Mutating an antibody Fv against an HTH lysR-type domain-containing protein

The target is an HTH lysR-type domain-containing protein from Latescibacteria bacterium.

Target sequence: MRVKSKVWVELEGEPVLGDAKVRLLEEIDAKGSIKAAASALGMTYRGAWAKLRAMEERLGERLVERRAGGPSGGGSTLTPLARELVRRYKAFREGINEYVDRRFEEFFYR

Starting Fv, numbered sequentially along each chain: VH: EVKLVESGGGLVQPGGSRKLSCAASGFNFKYKNMAWVRQAPGKGPEWVAFILFGDLEIYYADTVTGRFTISRENAKNTLYLEMSSLRSEDTAMYYCARGYYDKKTGTKQFYWGQGTSVTVSS VL: DVVMTQTPLSLPVSLGDQASISCRSSQSLEDYAGDTYLHWYLQKPGQSPKLLIYKVSNRFSGVPDRFSGSGSGTDFTLKISRVEAEDLGVYFCSQNLLSIVTFGGGTKLEIK

Computed backbone of the complex, before any changes:
Amino acid sequence: MRVKSKVWVELEGEPVLGDAKVRLLEEIDAKGSIKAAASALGMTYRGAWAKLRAMEERLGERLVERRAGGPSGGGSTLTPLARELVRRYKAFREGINEYVDRRFEEFFYR
Amino acid sequence: EVKLVESGGGLVQPGGSRKLSCAASGFNFKYKNMAWVRQAPGKGPEWVAFILFGDLEIYYADTVTGRFTISRENAKNTLYLEMSSLRSEDTAMYYCARGYYDKKTGTKQFYWGQGTSVTVSS
Amino acid sequence: DVVMTQTPLSLPVSLGDQASISCRSSQSLEDYAGDTYLHWYLQKPGQSPKLLIYKVSNRFSGVPDRFSGSGSGTDFTLKISRVEAEDLGVYFCSQNLLSIVTFGGGTKLEIK
């Protein structure tokens, strides 16, 4: 028997960051495109931008901006806010799974 | 209720400095995005500075970059605007503003304070 | 910062006339989801600006249907089909696609 842990951040009771949301932002940064990021993560394009819009609405700020265009009308880039949130989330997240795993072992597999 | 009360305005000479304060109440100040907005007579509003909760980001209008500094003191529920190298073009009513997301319109909106007047003149 | 350019600066009309106000942005106001963050406000003396039209063409609650917005790309228009006395004041176009909100210079709608 093993434990899995899920962590997310809420703003005024609404989810705003989490492992999947941050992975979406990282993939957008890597691919330069919401559509390409969605494909790489096994999401529909509409599902990806809907998740992104919900985050931006809860924050009240943009996380992704349209980049000045190439042949297809341009790509996407993370805002400075999005980069800072990813950086802070990843730092916060560090070591949490290991802690949860140790606590579970202590109480279930002495 | 949301209440924003600005102070620190007045007459100042060109090249001078001024520090504005905004006392906030009726909401959890440290979790909110805050801004300074100015409006000169006969002109549109101008968002001059914007500070996110947690000091995640600070934004300045091009017209004030390098001359104005926005800051906040969460323990005192107070927002500040330090203005230096003031010019006649900085003459305006200055408002403290709290940002919120309006679900009805899907847009960012603001609660405005009462305003404090800054006049830059010889 | 996004520059918003409004014309005309002053628009004298007679009551019952149609009015048309133009706004141009220095860059596209479209986000990745296809929404365009161009809004129109009316400011009456002694009051803060009030939202009329959001996202190009959507009337805010309580705004009469004689107000309409249109446009695409960087060029936008507000029309008032029959001007009434309560419509007088200063109209602003605005963008809030970026964190720093910017406004046009305003158009004063006034009686000839």
């Amino acid at each position: 028997m093993r434990v899995k842990s899920k962590v997310w951040v809420e703003l005024e009771g609404e989810p705003v960051l989490g492992d999947a949301k941050v992975r979406l932002l990282e993939e957008i940064d890597a691919k330069g495109s919401i559509k390409a990021a969605a494909s790489a993560l096994g999401m529909t394009y509409r599902g990806a931008w809907a998740k992104l819009r919900a985050m931006e609405e809860r924050l009240g700020e943009r996380l992704v901006e349209r980049r000045a265009g190439g042949p297809s009308g341009g790509g996407s880039t993370l805002t400075p806010l999005a980069r800072e949130l990813v950086r802070r989330y990843k730092a916060f997240r560090e070591g949490i799974n290991e802690y949860v795993d140790r606590r579970f072992e202590e109480f279930f597999y002495r | 209720e949301v209440k924003l009360v600005e102070s620190g305005g007045g007459l100042v000479q060109p090249g001078g400095s001024r520090k504005l304060s905004c006392a906030a109440s009726g909401f959890n100040f440290k979790y909110k995005n805050m801004a300074w907005v100015r409006q000169a007579p006969g002109k549109g509003p101008e968002w001059v500075a914007f500070i996110l909760f947690g000091d995640l980001e600070i934004y300045y209008a091009d017209t004030v970059t390098g001359r104005f500094t926005i800051s906040r003191e969460n323990a005192k529920n107070t927002l500040y605007l330090e203005m230096s190298s003031l010019r006649s073009e900085d003459t305006a009513m200055y408002y403290c503003a709290r940002g919120y997301y309006d679900k009805k319109t899907g847009t960012k909106q603001f609660y405005w304070g009462q305003g404090t007047s800054v006049t830059v003149s010889s | 910062d996004v520059v918003m350019t409004q014309t005309p600066l002053s628009l004298p009309v007679s009551l019952g006339d149609q009015a048309s106000i133009s706004c141009r942005s220095s860059q596209s106001l479209e986000d990745y989801a296809g929404d365009t963050y161009l809004h129109w406000y009316l400011q009456k003396p002694g009051q803060s600006p009030k939202l009329l039209i959001y996202k190009v063409s959507n009337r805010f609650s309580g705004v009469p249907d004689r107000f309409s917005g249109s446009g695409s790309g960087t060029d936008f228009t507000l029309k008032i089909s029959r001007v009434e006395a309560e419509d007088l004041g200063v109209y602003f176009c605005s963008q809030n696609l970026l964190s720093i909100v910017t406004f046009g210079g305003g158009t004063k709608l006034e009686i000839k």

Every structure and binding outcome described here is computed rather than measured.

Trial 1. VL Y32R likely makes a far poorer binder than the starting design. The tyrosine, in CDR-L1, lies against target I34, W49, L52, E56 and V64, and hydrogen-bonds to E56 and the backbone of R53. With arginine, no reliable complex is predicted, which suggests that this largely hydrophobic pocket suits a ring better than a flexible, charged chain.

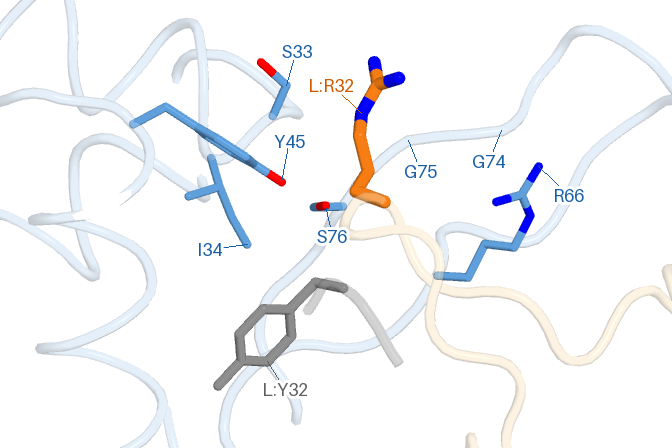
VL Y32R near target I34, Y45 and R66, with the old side chain gray, the new one orange and target residues blue. Dashes in these pictures mark polar contacts in a single prediction; some don't hold up in repeat predictions, and the text doesn't count them.

Trial 2. VL L98R is predicted to be binding-neutral. The CDR-L3 leucine only grazes target E65, whereas arginine forms a salt bridge with it. The new ion pair may simply repay the cost of drawing both charges away from water. Leucine stays.

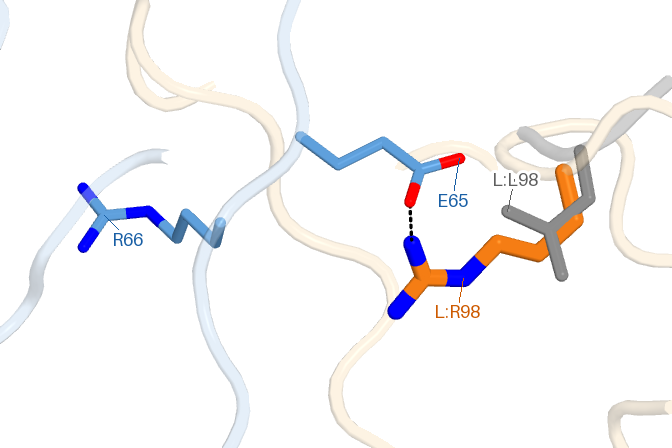
VL L98R with target E65 and R66.

Trial 3. For the VL D31W + VL Y32V + VL L98D variant, predicted affinity falls sharply, and the Fv cannot be placed with confidence. The mutations remove the pocket-filling ring and the salt bridge from VL D31 to target R62, and put an acid near target E65. Any of these could contribute.

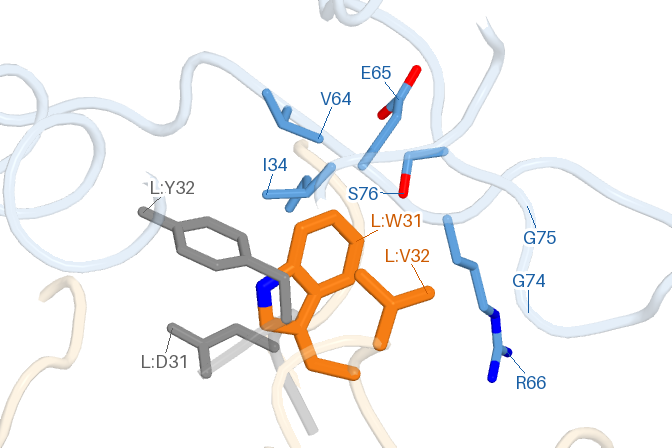
VL Y32V + VL D31W with target I34, V64, E65 and R66.

Trial 4. If you make VH N33P + VH F50I + VH G54N, predicted binding goes down. In CDR-H2, position 50 stops resting on target E61 and position 54 loses its backbone hydrogen bond to target R88, while the CDR-H1 proline makes little contact. Neighboring contacts also shift, so the loss cannot be assigned to one mutation.

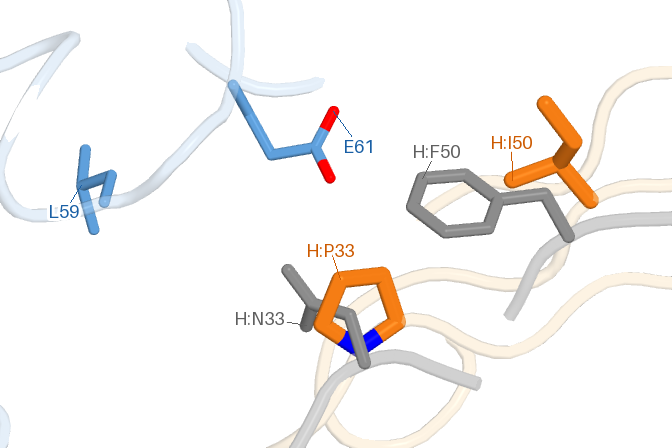
VH N33P + VH F50I with target L59 and E61.

Trial 5. VL A33R leaves the binder likely on par with the running best. Arginine keeps alanine's contact with target W49 but brings positive charge close to target R53 and R62. The salt bridge from VL D35 and a backbone hydrogen bond from VL L97 disappear, and the contacts do not explain why this is tolerated. Alanine stays.

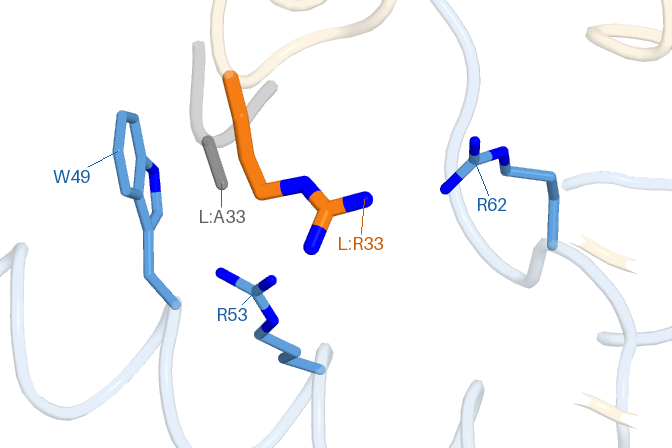
VL A33R with target W49, R53 and R62.

Trial 6. VH F50G is computed to be binding-neutral. Phenylalanine leans on target E61, and glycine makes no lasting contact, so the ring appears to contribute little. The starting design remains the running best.

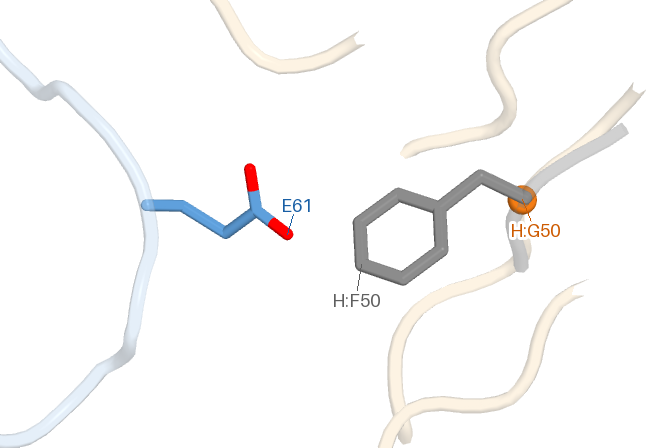
VH F50G with target E61.

Trial 7. For the VL Y32W variant, predicted affinity rises. Tryptophan keeps the packing against target I34, W49, L52, E56 and V64, extends it to R53, and still hydrogen-bonds to E56. The larger indole probably fills the pocket more completely while its NH replaces the hydroxyl as a donor. This apparently outweighs a few lost hydrogen bonds, including one from VH Y101 to target E57. The mutation is carried forward.

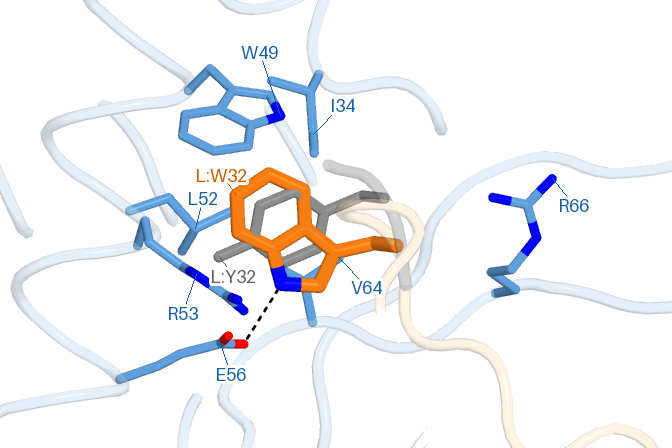
VL Y32W with target I34, W49, L52, R53, E56 and V64.

Trial 8. If you make VL Y37H, predicted binding stays put. The CDR-L1 tyrosine hydrogen-bonds to target R53 and R62, whereas the shorter histidine scarcely reaches R62. Those bonds seem dispensable, but nothing is gained and tyrosine stays.

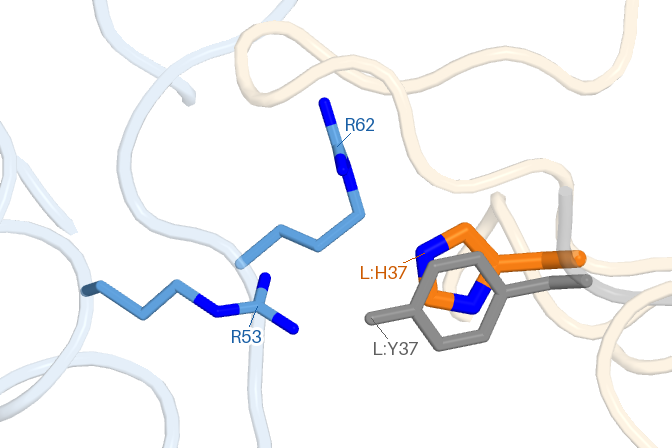
VL Y37H with target R53 and R62.

Trial 9. VH K108Y + VL W32F + VL Y37I likely gives a far poorer binder than the running best. No dependable binding mode emerges. The CDR-H3 lysine that paired with target E61 is gone, phenylalanine cannot hydrogen-bond to target E56, and isoleucine lacks the hydroxyl that reached target R53 and R62. Their separate costs are unknown.

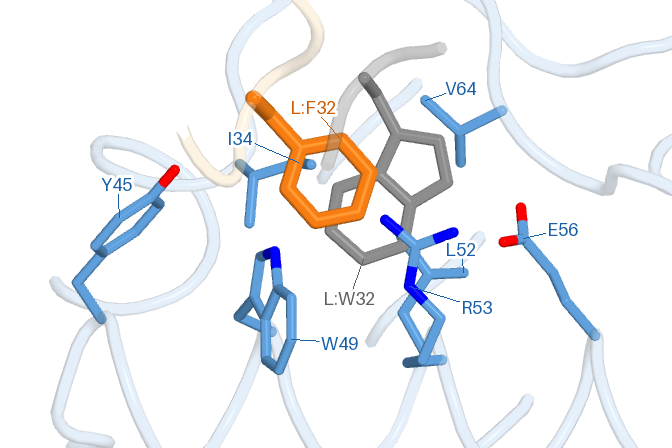
VL W32F with target I34, W49, L52 and E56.

Trial 10. VH L56F + VH Y101N + VL Y37Q is a predicted loss for binding. Phenylalanine keeps leucine's contacts with target L81, L85 and R88 and adds E84, while asparagine gains a hydrogen bond to the backbone of target E57. Glutamine, however, holds target R62 without R53, VH F53 leaves target L59, and VL S99 loses its bond to target E61. These losses may outweigh the additions.

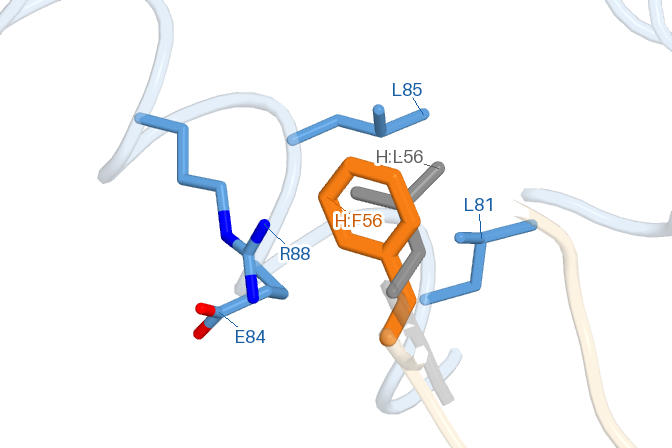
VH L56F with target L81, E84, L85 and R88.

Trial 11. For the VH G54I variant, modelled affinity falls. Isoleucine touches target R88 but gives up glycine's backbone hydrogen bond to it, and VH L56 comes away from target L81, L85 and R88. A branched side chain probably distorts the CDR-H2 loop. New contacts with target L11 and E12 do not appear to compensate.

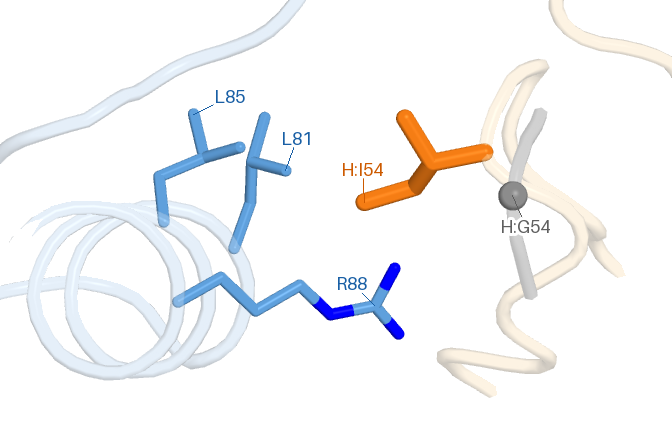
VH G54I with target L81, L85 and R88.

Trial 12. If you make VH Y59H + VL W32Y + VL L97S, binding is expected to go down. The restored tyrosine still bonds to target E56 but lacks tryptophan's packing against R53. Serine largely withdraws from target R62, and histidine loses a faint contact with target L81. The result agrees with trial 7, although all three mutations may share in it.

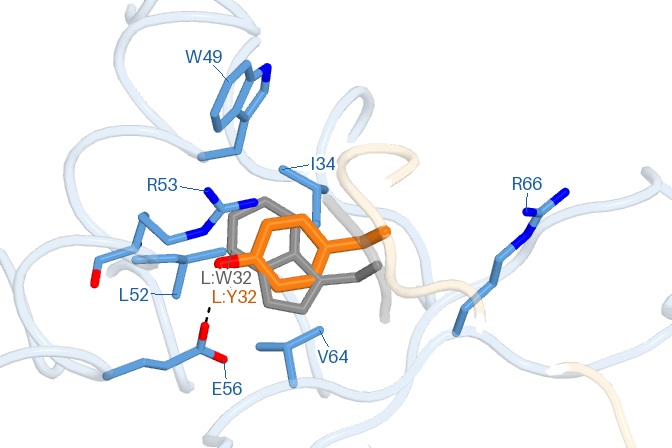
VL W32Y with target I34, W49, R53 and E56.

Trial 13. VL N96T likely makes a better binder than the running best. Asparagine and threonine at this CDR-L3 position both only brush target R62, and VH F53 loses contact with target L59, so the contacts do not explain the gain. An effect on loop shape is possible. The mutation is carried forward.

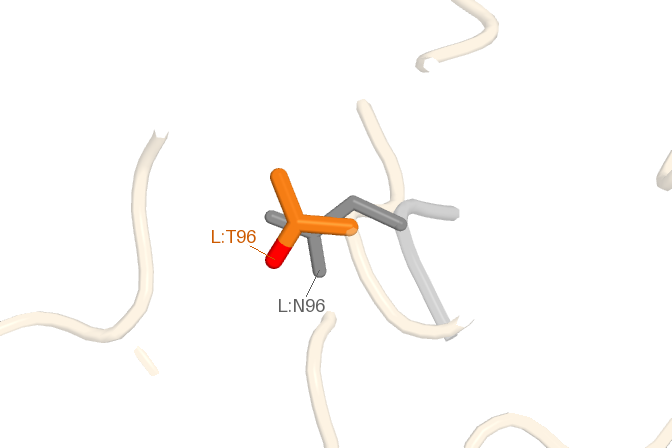
VL N96T, with no target residue close enough to be drawn.

Trial 14. VL E30Y + VL W32F + VL S99K is a large predicted loss for binding, and no trustworthy complex results. The mutations remove an acid near target R66, the indole bonded to target E56 and the serine bonded to target E61. The shared outcome with trial 9 casts suspicion on VL W32F, though neither trial isolates it.

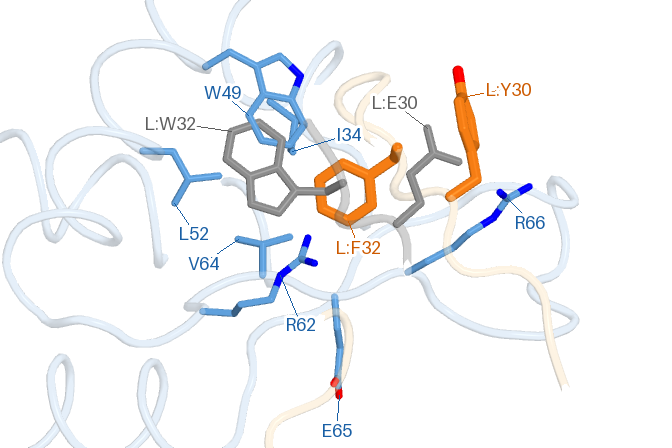
VL W32F + VL E30Y with target I34, W49, V64 and R66.

Trial 15. For the VH D55K + VH E57R + VH Y59G variant, predicted affinity stays level. Lysine keeps the backbone hydrogen bond to target R88, arginine lies against target P80 and L81 as glutamate did, and glycine gives up only a marginal contact. The two charge reversals are plausibly tolerated because these CDR-H2 contacts rely on backbone and packing. None of the mutations is kept.

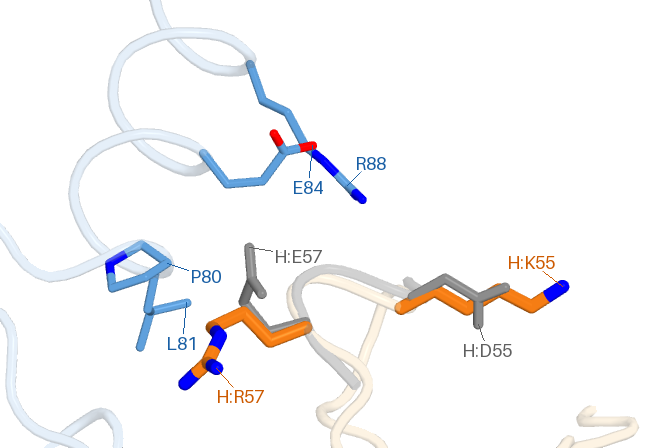
VH E57R + VH D55K with target P80, L81, E84 and R88.

Trial 16. If you make VH N33H + VH T105I + VL I100L, predicted binding goes up. Histidine hydrogen-bonds to the backbone of target L59, where asparagine had no stable contact, and the other two positions stay off the target. VH F53 regains target L59, and VL Y37 bonds to target R53. Histidine is a tempting explanation, but it is not tested alone, and VH N33 makes a similar bond in trial 15 without a net gain. All three mutations are carried forward.

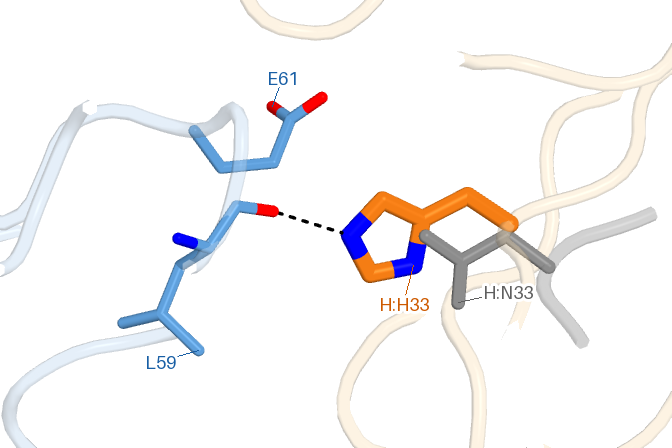
VH N33H with target L59 and E61.

Trial 17. VL S99R likely gives a poorer binder than the running best. The CDR-L3 serine hydrogen-bonds to target E61, whereas the longer arginine pairs with target E65 and touches P80. VH D55 also loses its backbone bond to target R88. The new salt bridge seems to be worth less than the bonds it displaces, and serine stays.

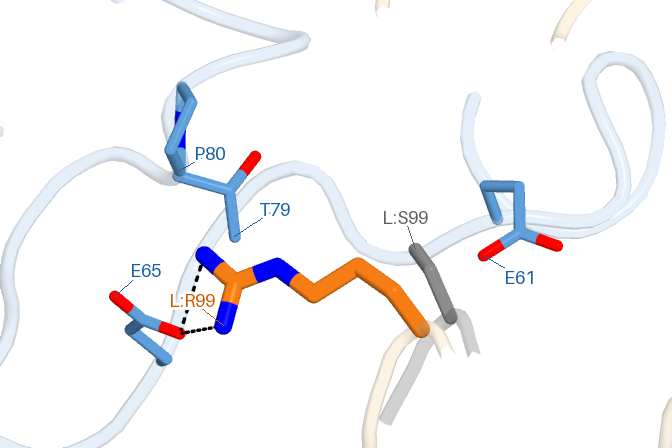
VL S99R with target E61, E65 and P80.

The best design overall comes from trial 16 and carries VH N33H + VH T105I + VL Y32W + VL N96T + VL I100L. It is predicted to bind far better than the starting Fv, with a confidently modelled interface.

Final sequence: VH: EVKLVESGGGLVQPGGSRKLSCAASGFNFKYKHMAWVRQAPGKGPEWVAFILFGDLEIYYADTVTGRFTISRENAKNTLYLEMSSLRSEDTAMYYCARGYYDKKIGTKQFYWGQGTSVTVSS VL: DVVMTQTPLSLPVSLGDQASISCRSSQSLEDWAGDTYLHWYLQKPGQSPKLLIYKVSNRFSGVPDRFSGSGSGTDFTLKISRVEAEDLGVYFCSQTLLSLVTFGGGTKLEIK

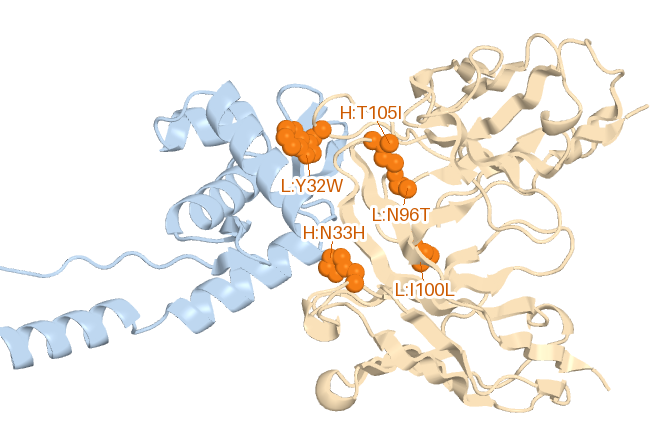
The final complex, with the target pale blue, the binder pale orange and side chains that differ from the start as orange spheres.

The predictions favor, most clearly, a large aromatic hydrogen-bond donor at VL 32, lying among target I34, W49, L52 and V64 and reaching E56. Tryptophan does best of the residues tried, followed by tyrosine. Around it, the favored design keeps the acids VL E30, D31 and D35 against target R66 and R53, while VH K108 and the small, polar VL S99 engage target E61. In CDR-H2, the predictions favor glycine at VH 54, with the hydrophobic VH L56 resting on target L81 and L85. They also favor threonine at VL 96 and, as a group, VH H33, VH I105 and VL L100.

The mutations to avoid are arginine at VL 32 or VL 99, a bulky residue at VH 54 and, less certainly, phenylalanine or valine at VL 32. VH 50, 55, 57 and 59 and VL 33, 37 and 98 tolerate some change, but neither new salt bridge to target E65 improves predicted binding.